# Nanobody variants against a Streptococcus suis DNA alkylation repair protein

The target was a DNA alkylation repair protein from Streptococcus suis, or possibly one domain of it.

Target sequence: MTELNTILTQLQAASHAGTLKRYEKIGETKPYYGVPMGAISGIAKAYKNRLDLFAPLWQTGVLEAQYLAIQIAKNKPDQLPQADLENCLNEQISVNVLDKLASIILSKRKDSRVWEEDLLAKDQAIFQRLGWFLRAKYFVG

The binder was a 114-residue nanobody (VHH), numbered sequentially along its chain rather than by an antibody scheme.

Starting sequence: QVQLQESGGGLVQAGGSLRLSCAASGSDDTFDSMGWYRQAPGKQREFVAISVFDHIFYAGSVKGRFTISRDNAKNTVYLQMNSLEPEDTAVYYCNVRSDGRQYWGQGTQVTVSA

Structure prediction before any mutation:
Amino acid sequence: MTELNTILTQLQAASHAGTLKRYEKIGETKPYYGVPMGAISGIAKAYKNRLDLFAPLWQTGVLEAQYLAIQIAKNKPDQLPQADLENCLNEQISVNVLDKLASIILSKRKDSRVWEEDLLAKDQAIFQRLGWFLRAKYFVG
Amino acid sequence: QVQLQESGGGLVQAGGSLRLSCAASGSDDTFDSMGWYRQAPGKQREFVAISVFDHIFYAGSVKGRFTISRDNAKNTVYLQMNSLEPEDTAVYYCNVRSDGRQYWGQGTQVTVSA
């Protein structure tokens, strides 16, 4: 809890007027601080491989906390528990965040074909879209 | 078992005010996050205002008009809605989060007439 709030304060301090204006202009519908991706990646270096932070950061619902969670876990995609990843699948999550989750985490896992099949079997178009993304990555790569 | 009770919705003319409240019962502890979402007919549910610890977020469309507050002693979150416009018409849902779990209220209707 204290560490999580410290990390959120670091994200808030990295807010940038240009990124804020961009999110306002595009009408971003999720909570955000307005932090550029480069700054998020910079903060992630201090928490590299802290997979215990993935679920708490994700569950804040804040855009940059979810991007940060992905960056923290990017080098160890197979070590994220399946339950934590299943809990990420929520219709309230930004499509852009879900795309990053798929490209950086799900597509790099040894079980990515199982994730592909499971996502394509979902009723919701947003999750079926991720399944198609994983299928496309498999054939390209 | 966490239960959420929303109140304060109703019909109001444009320019008016409403105050929503949501009391959470069935938990001894405070929640990490408490907030409000809304859903207009034919649209996706969207965030309105949330409090994550002491970090407060507003949707751009309500910033400056709506104010979220919490009373942790009562496990209650409030939404003061001023300068209401017809586009604010929606079902408003309370959402709370703790320990990786989230809970939703059943929703309260807010209708703003021209």

The site on the target included a helical stretch from Leu4 to Gln12, a loop from Thr29 to Tyr33, and a helical patch from Ala55 to Thr60 followed by Val62. In the starting model, the nanobody's CDR2 lay across all three: Phe53 and His55 met the first helix, Ile50 and Phe57 met the loop, and Val52 touched target Thr60. In CDR3, Arg97 and Gly100 hydrogen-bonded to target Gln59. Framework residues Phe47 and Arg45 touched the target's loop and Gln92, respectively.

All structures and binding effects here were computed, and only experiments could confirm them. Each variant was built on and compared with the baseline, the best design up to that point.

## 1. D28I + G100L

D28I + G100L came out ahead in the prediction. In CDR3, Gly100 had offered only a backbone hydrogen bond to target Gln59, whereas Leu100 laid a hydrophobic side chain against target Ala55, Pro56 and Gln59. Covering that patch probably explained the gain, although the edits were not tested separately. Position 28 in CDR1 made no lasting contact as either residue, and binder Phe47 lost touch with target Thr29. Both edits entered the baseline.

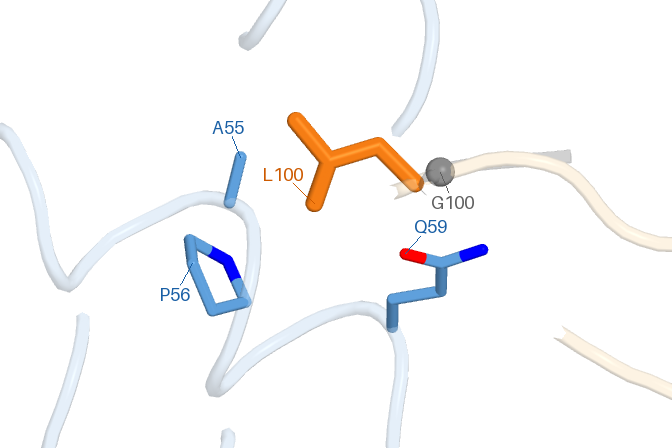
G100L beside target Ala55, Pro56 and Gln59, with the old side chain in gray, the new one in orange and target residues in blue. These views use one predicted model apiece and draw its polar contacts as dashes; the text counts only contacts that most of the models share.

## 2. R97K + R101N

The calculation favored R97K + R101N, both in CDR3. Arg97 had hydrogen-bonded to the backbone of target Gln59 and Thr60; Lys97 kept the bond to Gln59 and still rested against that residue. Arg101 had made no stable contact, but Asn101 bonded to Gln59 through its own backbone. The pair may have helped CDR3 settle around Gln59, and both edits were carried forward.

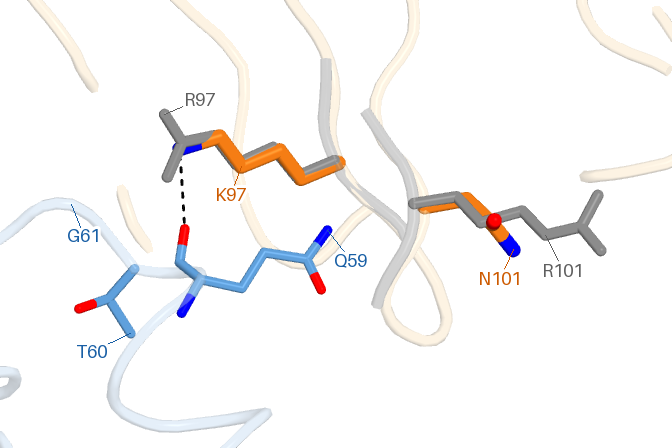
R97K + R101N with target Gln59, Thr60 and Gly61.

## 3. K97T + S98I

K97T + S98I fell far behind in the prediction. Binder Thr97 still touched target Gln59 but lost lysine's hydrogen bond to its backbone, plausibly because threonine is too short to reach. The bond from binder Asn101 to Gln59 also disappeared, while position 98 stayed out of contact. The baseline was retained.

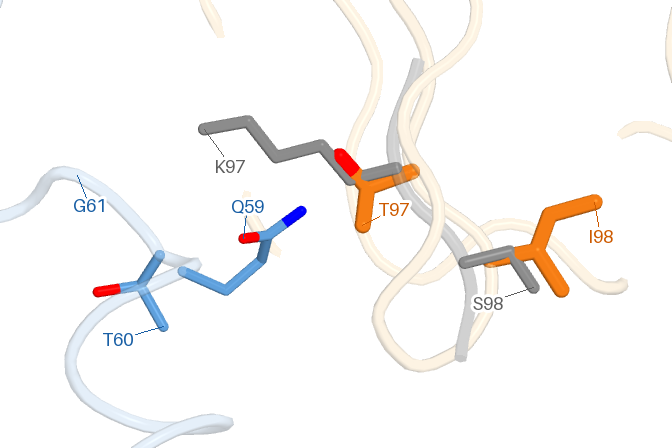
K97T + S98I near target Gln59, Thr60 and Gly61.

## 4. F53L + D54E

This CDR2 pair, F53L + D54E, was strongly disfavored by the calculation. Phe53 had covered target Leu4, Asn5 and Leu8, while Leu53 touched Met1, Leu4 and Asn5 and left Leu8 behind. Binder Glu54 lost the faint contact that aspartate had made with target Asn5. A broad ring may suit this helix face better than a branched side chain, though either edit could have contributed. Neither was kept.

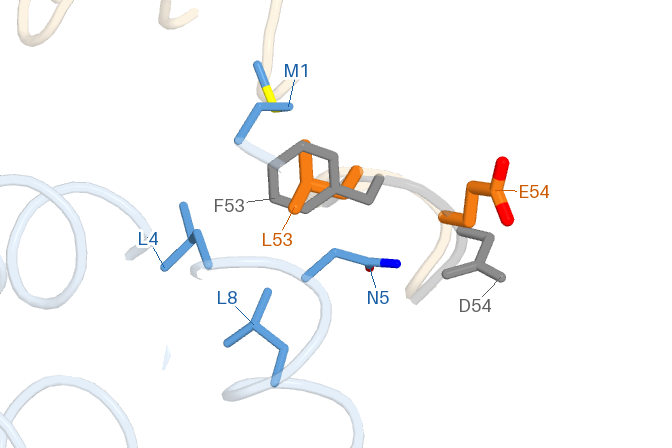
F53L + D54E beside target Met1, Leu4, Asn5 and Leu8.

## 5. I50K + V52A + F57V + K97P

With I50K + V52A + F57V + K97P, the design came out far behind in the prediction. It could not be placed reliably on the target, so its contacts were unknown. In the baseline, Ile50 touched target Pro31, Val52 touched Leu8 and Thr60, and Phe57 lay against Pro31, Tyr32, Tyr33 and Val62. The edits put a charge at one hydrophobic contact, shrank the others and removed the amine that bonded to target Gln59. Any of these could have mattered, and all were dropped.

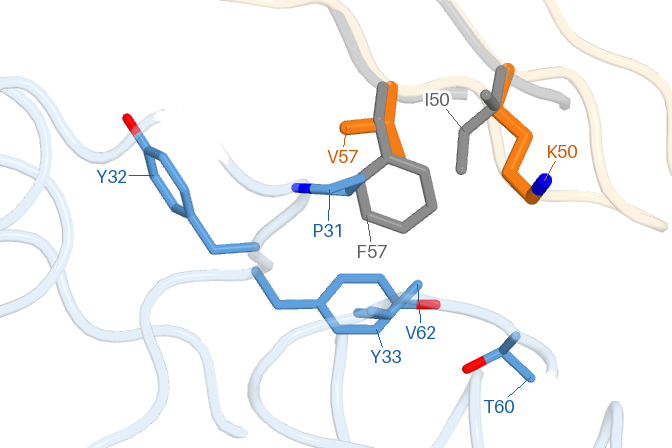
F57V and I50K, laid onto the baseline pose, with target Pro31, Tyr32, Tyr33, Thr60 and Val62.

## 6. F57I + K97H

The calculation heavily disfavored F57I + K97H. Again no dependable binding pose emerged. Isoleucine at binder position 57 was hydrophobic but lacked the flat ring that had met target Pro31, Tyr32, Tyr33 and Val62. Histidine at 97 had less reach than the lysine that bonded to target Gln59. The two possible costs could not be separated, and the baseline stood.

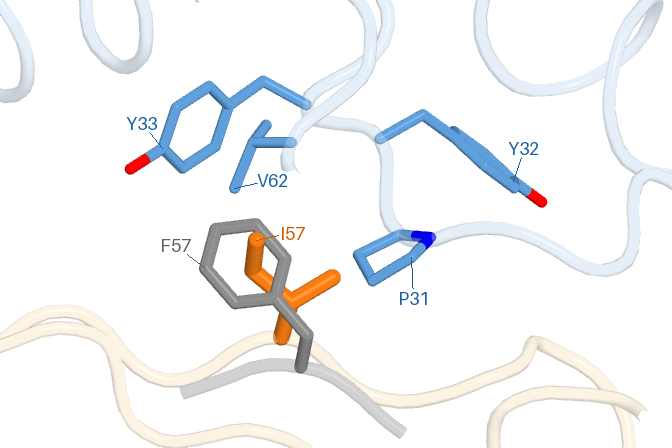
F57I with target Pro31, Tyr32, Tyr33 and Val62.

## 7. F53S + F57M + L100H + N101E

F53S + F57M + L100H + N101E finished far behind in the prediction and was discarded. Binder Met57 preserved phenylalanine's partners, and Glu101 kept the backbone bond to target Gln59. However, Ser53 traded the ring's contacts for a hydrogen bond to target Asn5, and His100 left the Ala55 patch for target Asp84 and Asn87. Binder Lys97 lost its bond to Gln59, and His55 no longer lay against target Tyr33. New hydrogen bonds, including ones to target Asp84 and Thr29, apparently did not make up for these losses.

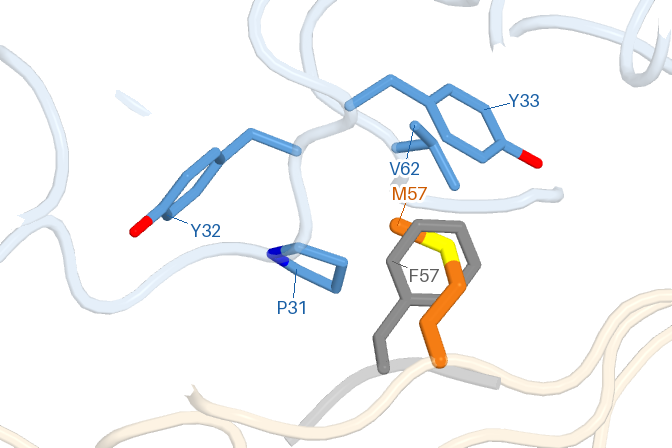
F57M against target Pro31, Tyr32, Tyr33 and Val62.

## 8. K97R + L100G

Restoring two starting residues with K97R + L100G was strongly disfavored by the calculation. Binder Arg97 still bonded to the backbone of target Gln59, but Gly100 gave up Ala55 and Pro56 and only grazed Gln59. Binder Asn101 lost its bond as well. This suggested that leucine both covered the patch and helped position CDR3, although the arginine may have shared the blame. The baseline kept Lys97 and Leu100.

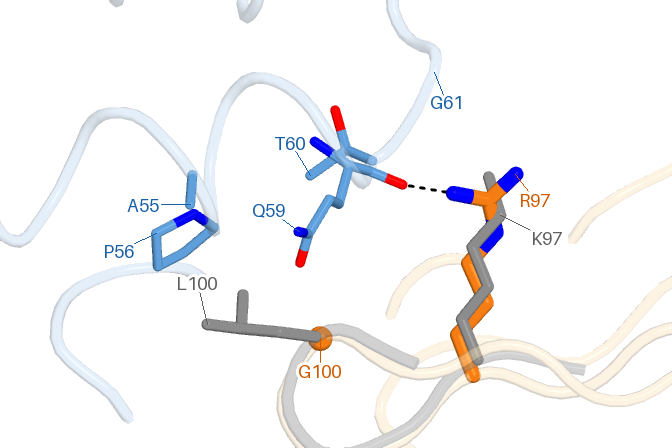
K97R + L100G with target Ala55, Pro56, Gln59, Thr60 and Gly61.

## 9. F57G + L100G

The prediction put F57G + L100G far behind. With both side chains gone, the nanobody shifted on the target. Gly57 only brushed target Gln12, Tyr32 and Tyr33, and Gly100 had no lasting contact. Binder His55 lost target Tyr33, and Lys97 lost its bond to Gln59. Framework residues Tyr37, Glu46 and Phe47 gained contacts at target Pro31 or Thr29, but these seemed a poor substitute. The variant was set aside.

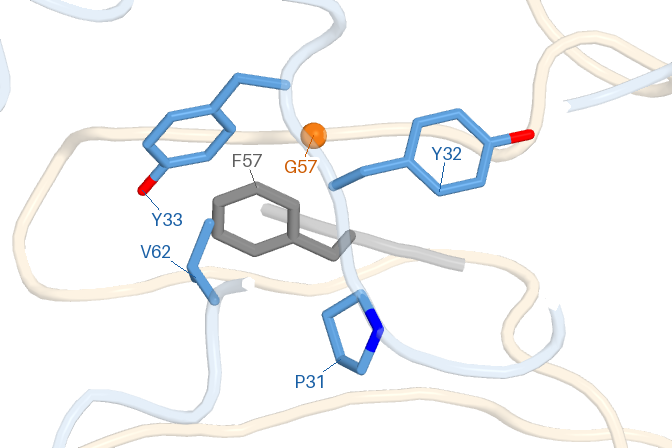
F57G near target Pro31, Tyr32, Tyr33 and Val62.

## 10. D54T + F57Y

D54T + F57Y, both in CDR2, came out far behind in the prediction. The variant had no trustworthy pose. Binder Asp54 had only skimmed target Asn5, and tyrosine added just a hydroxyl to the ring at 57. That hydroxyl may have fitted poorly among target Pro31, Tyr32, Tyr33 and Val62, or Asp54 may have helped shape CDR2. The contacts could not settle this, and the baseline was unchanged.

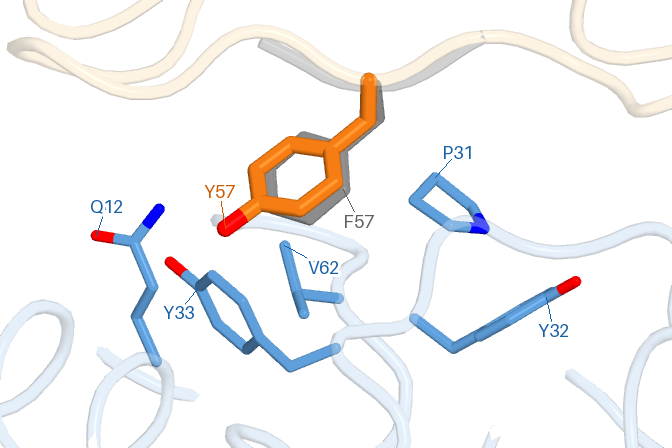
F57Y, laid onto the baseline pose, with target Gln12, Pro31, Tyr32, Tyr33 and Val62.

## 11. F53L + L100D

F53L + L100D was disfavored by a wide margin in the calculation. As in variant 4, binder Leu53 touched target Leu4 and Asn5 but missed Leu8. Asp100 made only slight contact with target Gln59, consistent with a carboxylate being ill suited to nonpolar Ala55 and Pro56. Binder Lys97 and Asn101 both lost their bonds to Gln59. Added framework contacts with target Thr29 and Tyr32 did not rescue the variant, which was dropped.

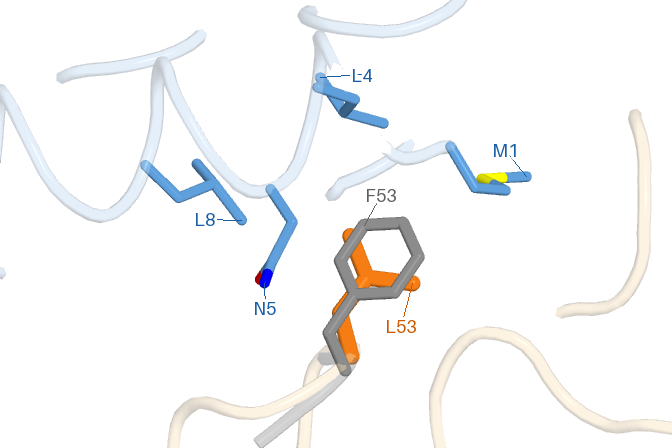
F53L beside target Met1, Leu4, Asn5 and Leu8.

## 12. D54E + K97R

Although both edits preserved charge, D54E + K97R landed far behind in the prediction. Binder Glu54 gained a hydrogen bond to target Asn5, while Arg97 touched Gln59 without bonding to its backbone. Elsewhere, binder Phe53 lost target Leu8, His55 lost its bond to Gln12, and Leu100 lost Pro56. The larger side chains may have unsettled both CDRs, despite new contacts with target Gln59, Asp84 and Gln92. Neither edit was retained.

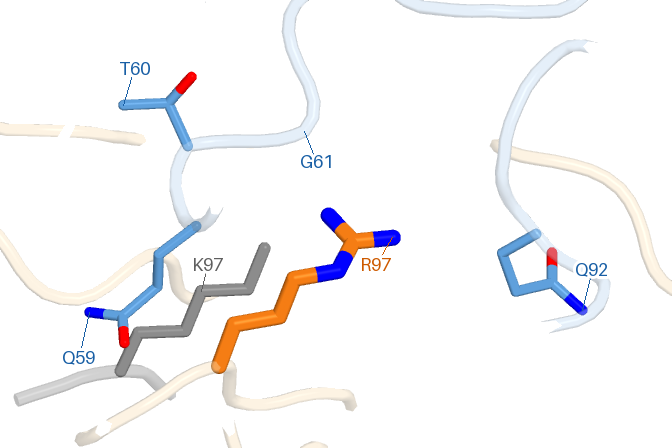
K97R with target Gln59, Thr60, Gly61 and Gln92.

## 13. I50Q + V52P + H55R + F57A

The calculation strongly disfavored I50Q + V52P + H55R + F57A. No reliable placement was found for this heavily altered CDR2. In the baseline, His55 hydrogen-bonded to target Asn5, Gln12 and Tyr33 and lay against Leu8 and Thr9, an arrangement that a long, charged arginine might not reproduce. The other edits changed the hydrophobic residues facing target Pro31, Thr60 and Val62, so no single cause could be assigned. The baseline remained.

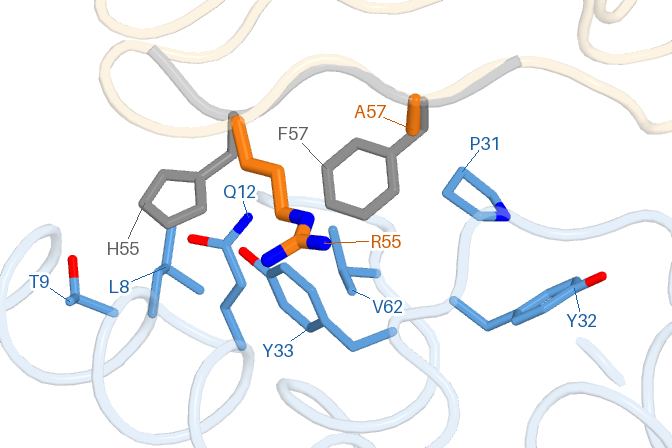
H55R and F57A, laid onto the baseline pose, with target Leu8, Thr9, Gln12, Pro31, Tyr32, Tyr33 and Val62.

## 14. V52T + F53Y

V52T + F53Y came out behind in the prediction. Each edit introduced a hydroxyl into a nonpolar CDR2 side chain. Thr52 only grazed target Leu8 and Thr60, which valine had contacted, and Tyr53 kept Leu4 but lost Asn5 and Leu8. Binder Leu100 also lost target Pro56, while the framework gained contacts with Thr29 and Tyr32. This surface seemed to prefer nonpolar partners, and the edits were not kept.

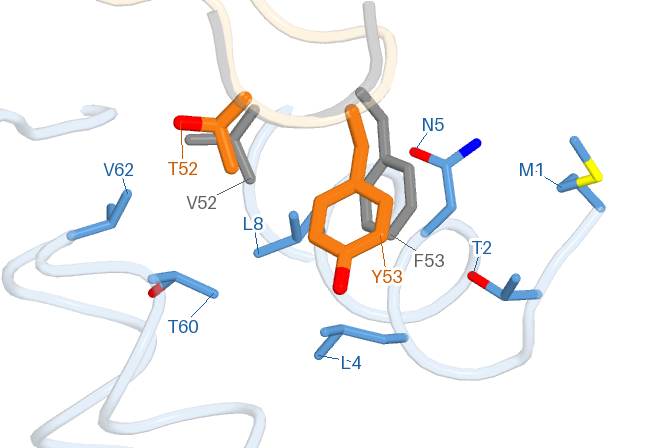
V52T + F53Y with target Met1, Thr2, Leu4, Asn5, Leu8, Thr60 and Val62.

## 15. F53M + F57W + L100M + N101S

The set F53M + F57W + L100M + N101S was heavily disfavored by the calculation. Its pose was too uncertain to read. Binder positions 53, 57 and 100, which had faced target Leu8, Pro31 and Pro56, stayed hydrophobic but changed shape. Hydrophobicity alone therefore seemed insufficient, although Ser101 might also have disturbed the backbone bond to target Gln59. The baseline was kept.

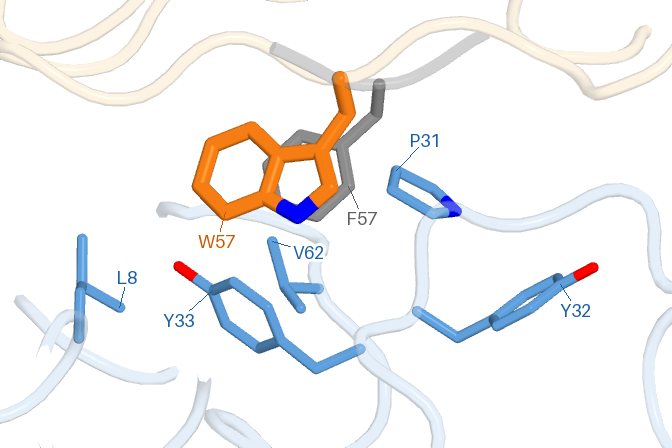
F57W with target Leu8, Pro31, Tyr32, Tyr33 and Val62.

## 16. T30S + D32E + V52I + S98Y

T30S + D32E + V52I + S98Y came out ahead in the prediction. Only binder position 52 had steady contact with the target: valine had touched Leu8 and Thr60, while isoleucine touched Thr60 alone. Positions 30 and 32 in CDR1 and 98 in CDR3 made no lasting contact before or after. The contacts did not explain the gain, and no one edit could be credited. All four were carried forward.

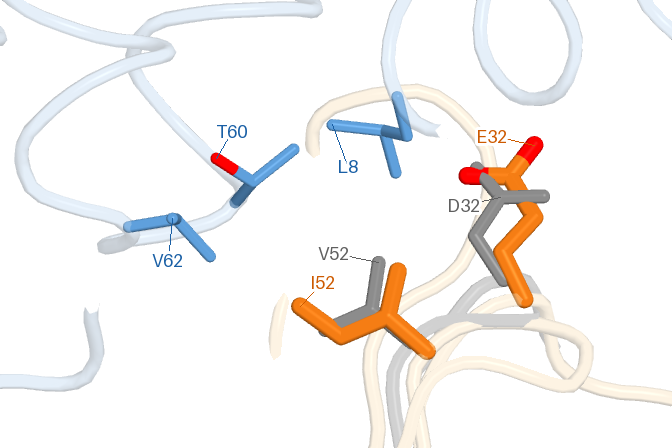
V52I and D32E with target Leu8, Thr60 and Val62.

## The final design and what the predictions favor

Variant 16 was the best design overall. It came out far ahead of the start in the prediction, had a confidently modelled interface, and carried D28I + T30S + D32E + V52I + R97K + S98Y + G100L + R101N.

Final sequence: QVQLQESGGGLVQAGGSLRLSCAASGSIDSFESMGWYRQAPGKQREFVAISIFDHIFYAGSVKGRFTISRDNAKNTVYLQMNSLEPEDTAVYYCNVKYDLNQYWGQGTQVTVSA

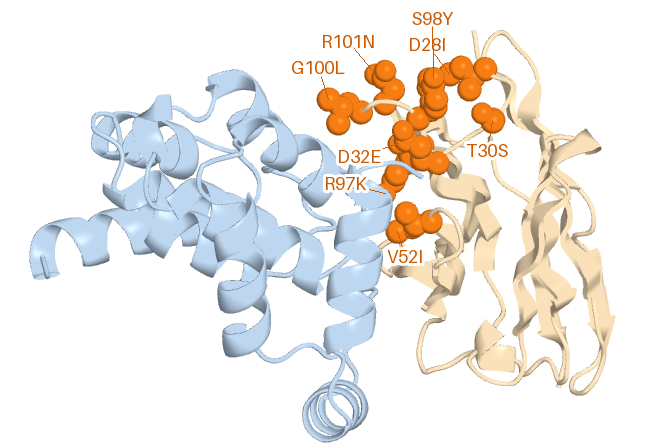
The whole final complex, with the target in pale blue, the binder in pale orange and side chains that differ from the start as orange spheres.

In CDR2, the predictions favored Phe53 over target Leu4, Asn5 and Leu8, and Phe57 against Pro31, Tyr32, Tyr33 and Val62. Between them, binder His55 hydrogen-bonded to target Asn5, Thr9 and Tyr33 in the final model. Nonpolar side chains completed this surface, with binder Phe47 and Ile50 at target Pro31 and Ile52 at Thr60.

In CDR3, they favored a hydrophobic leucine at 100 over target Ala55 and Pro56. They also favored hydrogen bonds centered on target Gln59, made by the long side chain of Lys97 and the backbones of Leu100 and Asn101.

Every variant that replaced either CDR2 phenylalanine, Lys97 or Leu100 was disfavored, as were those that altered Asp54 or made position 50 or 52 polar. Because edits always came in groups, these preferences remained inferences. The predictions favored preserving both rings and the bonds to Gln59, and avoiding glycine or polar side chains at the hydrophobic contacts, even where hydrogen bonds were gained elsewhere.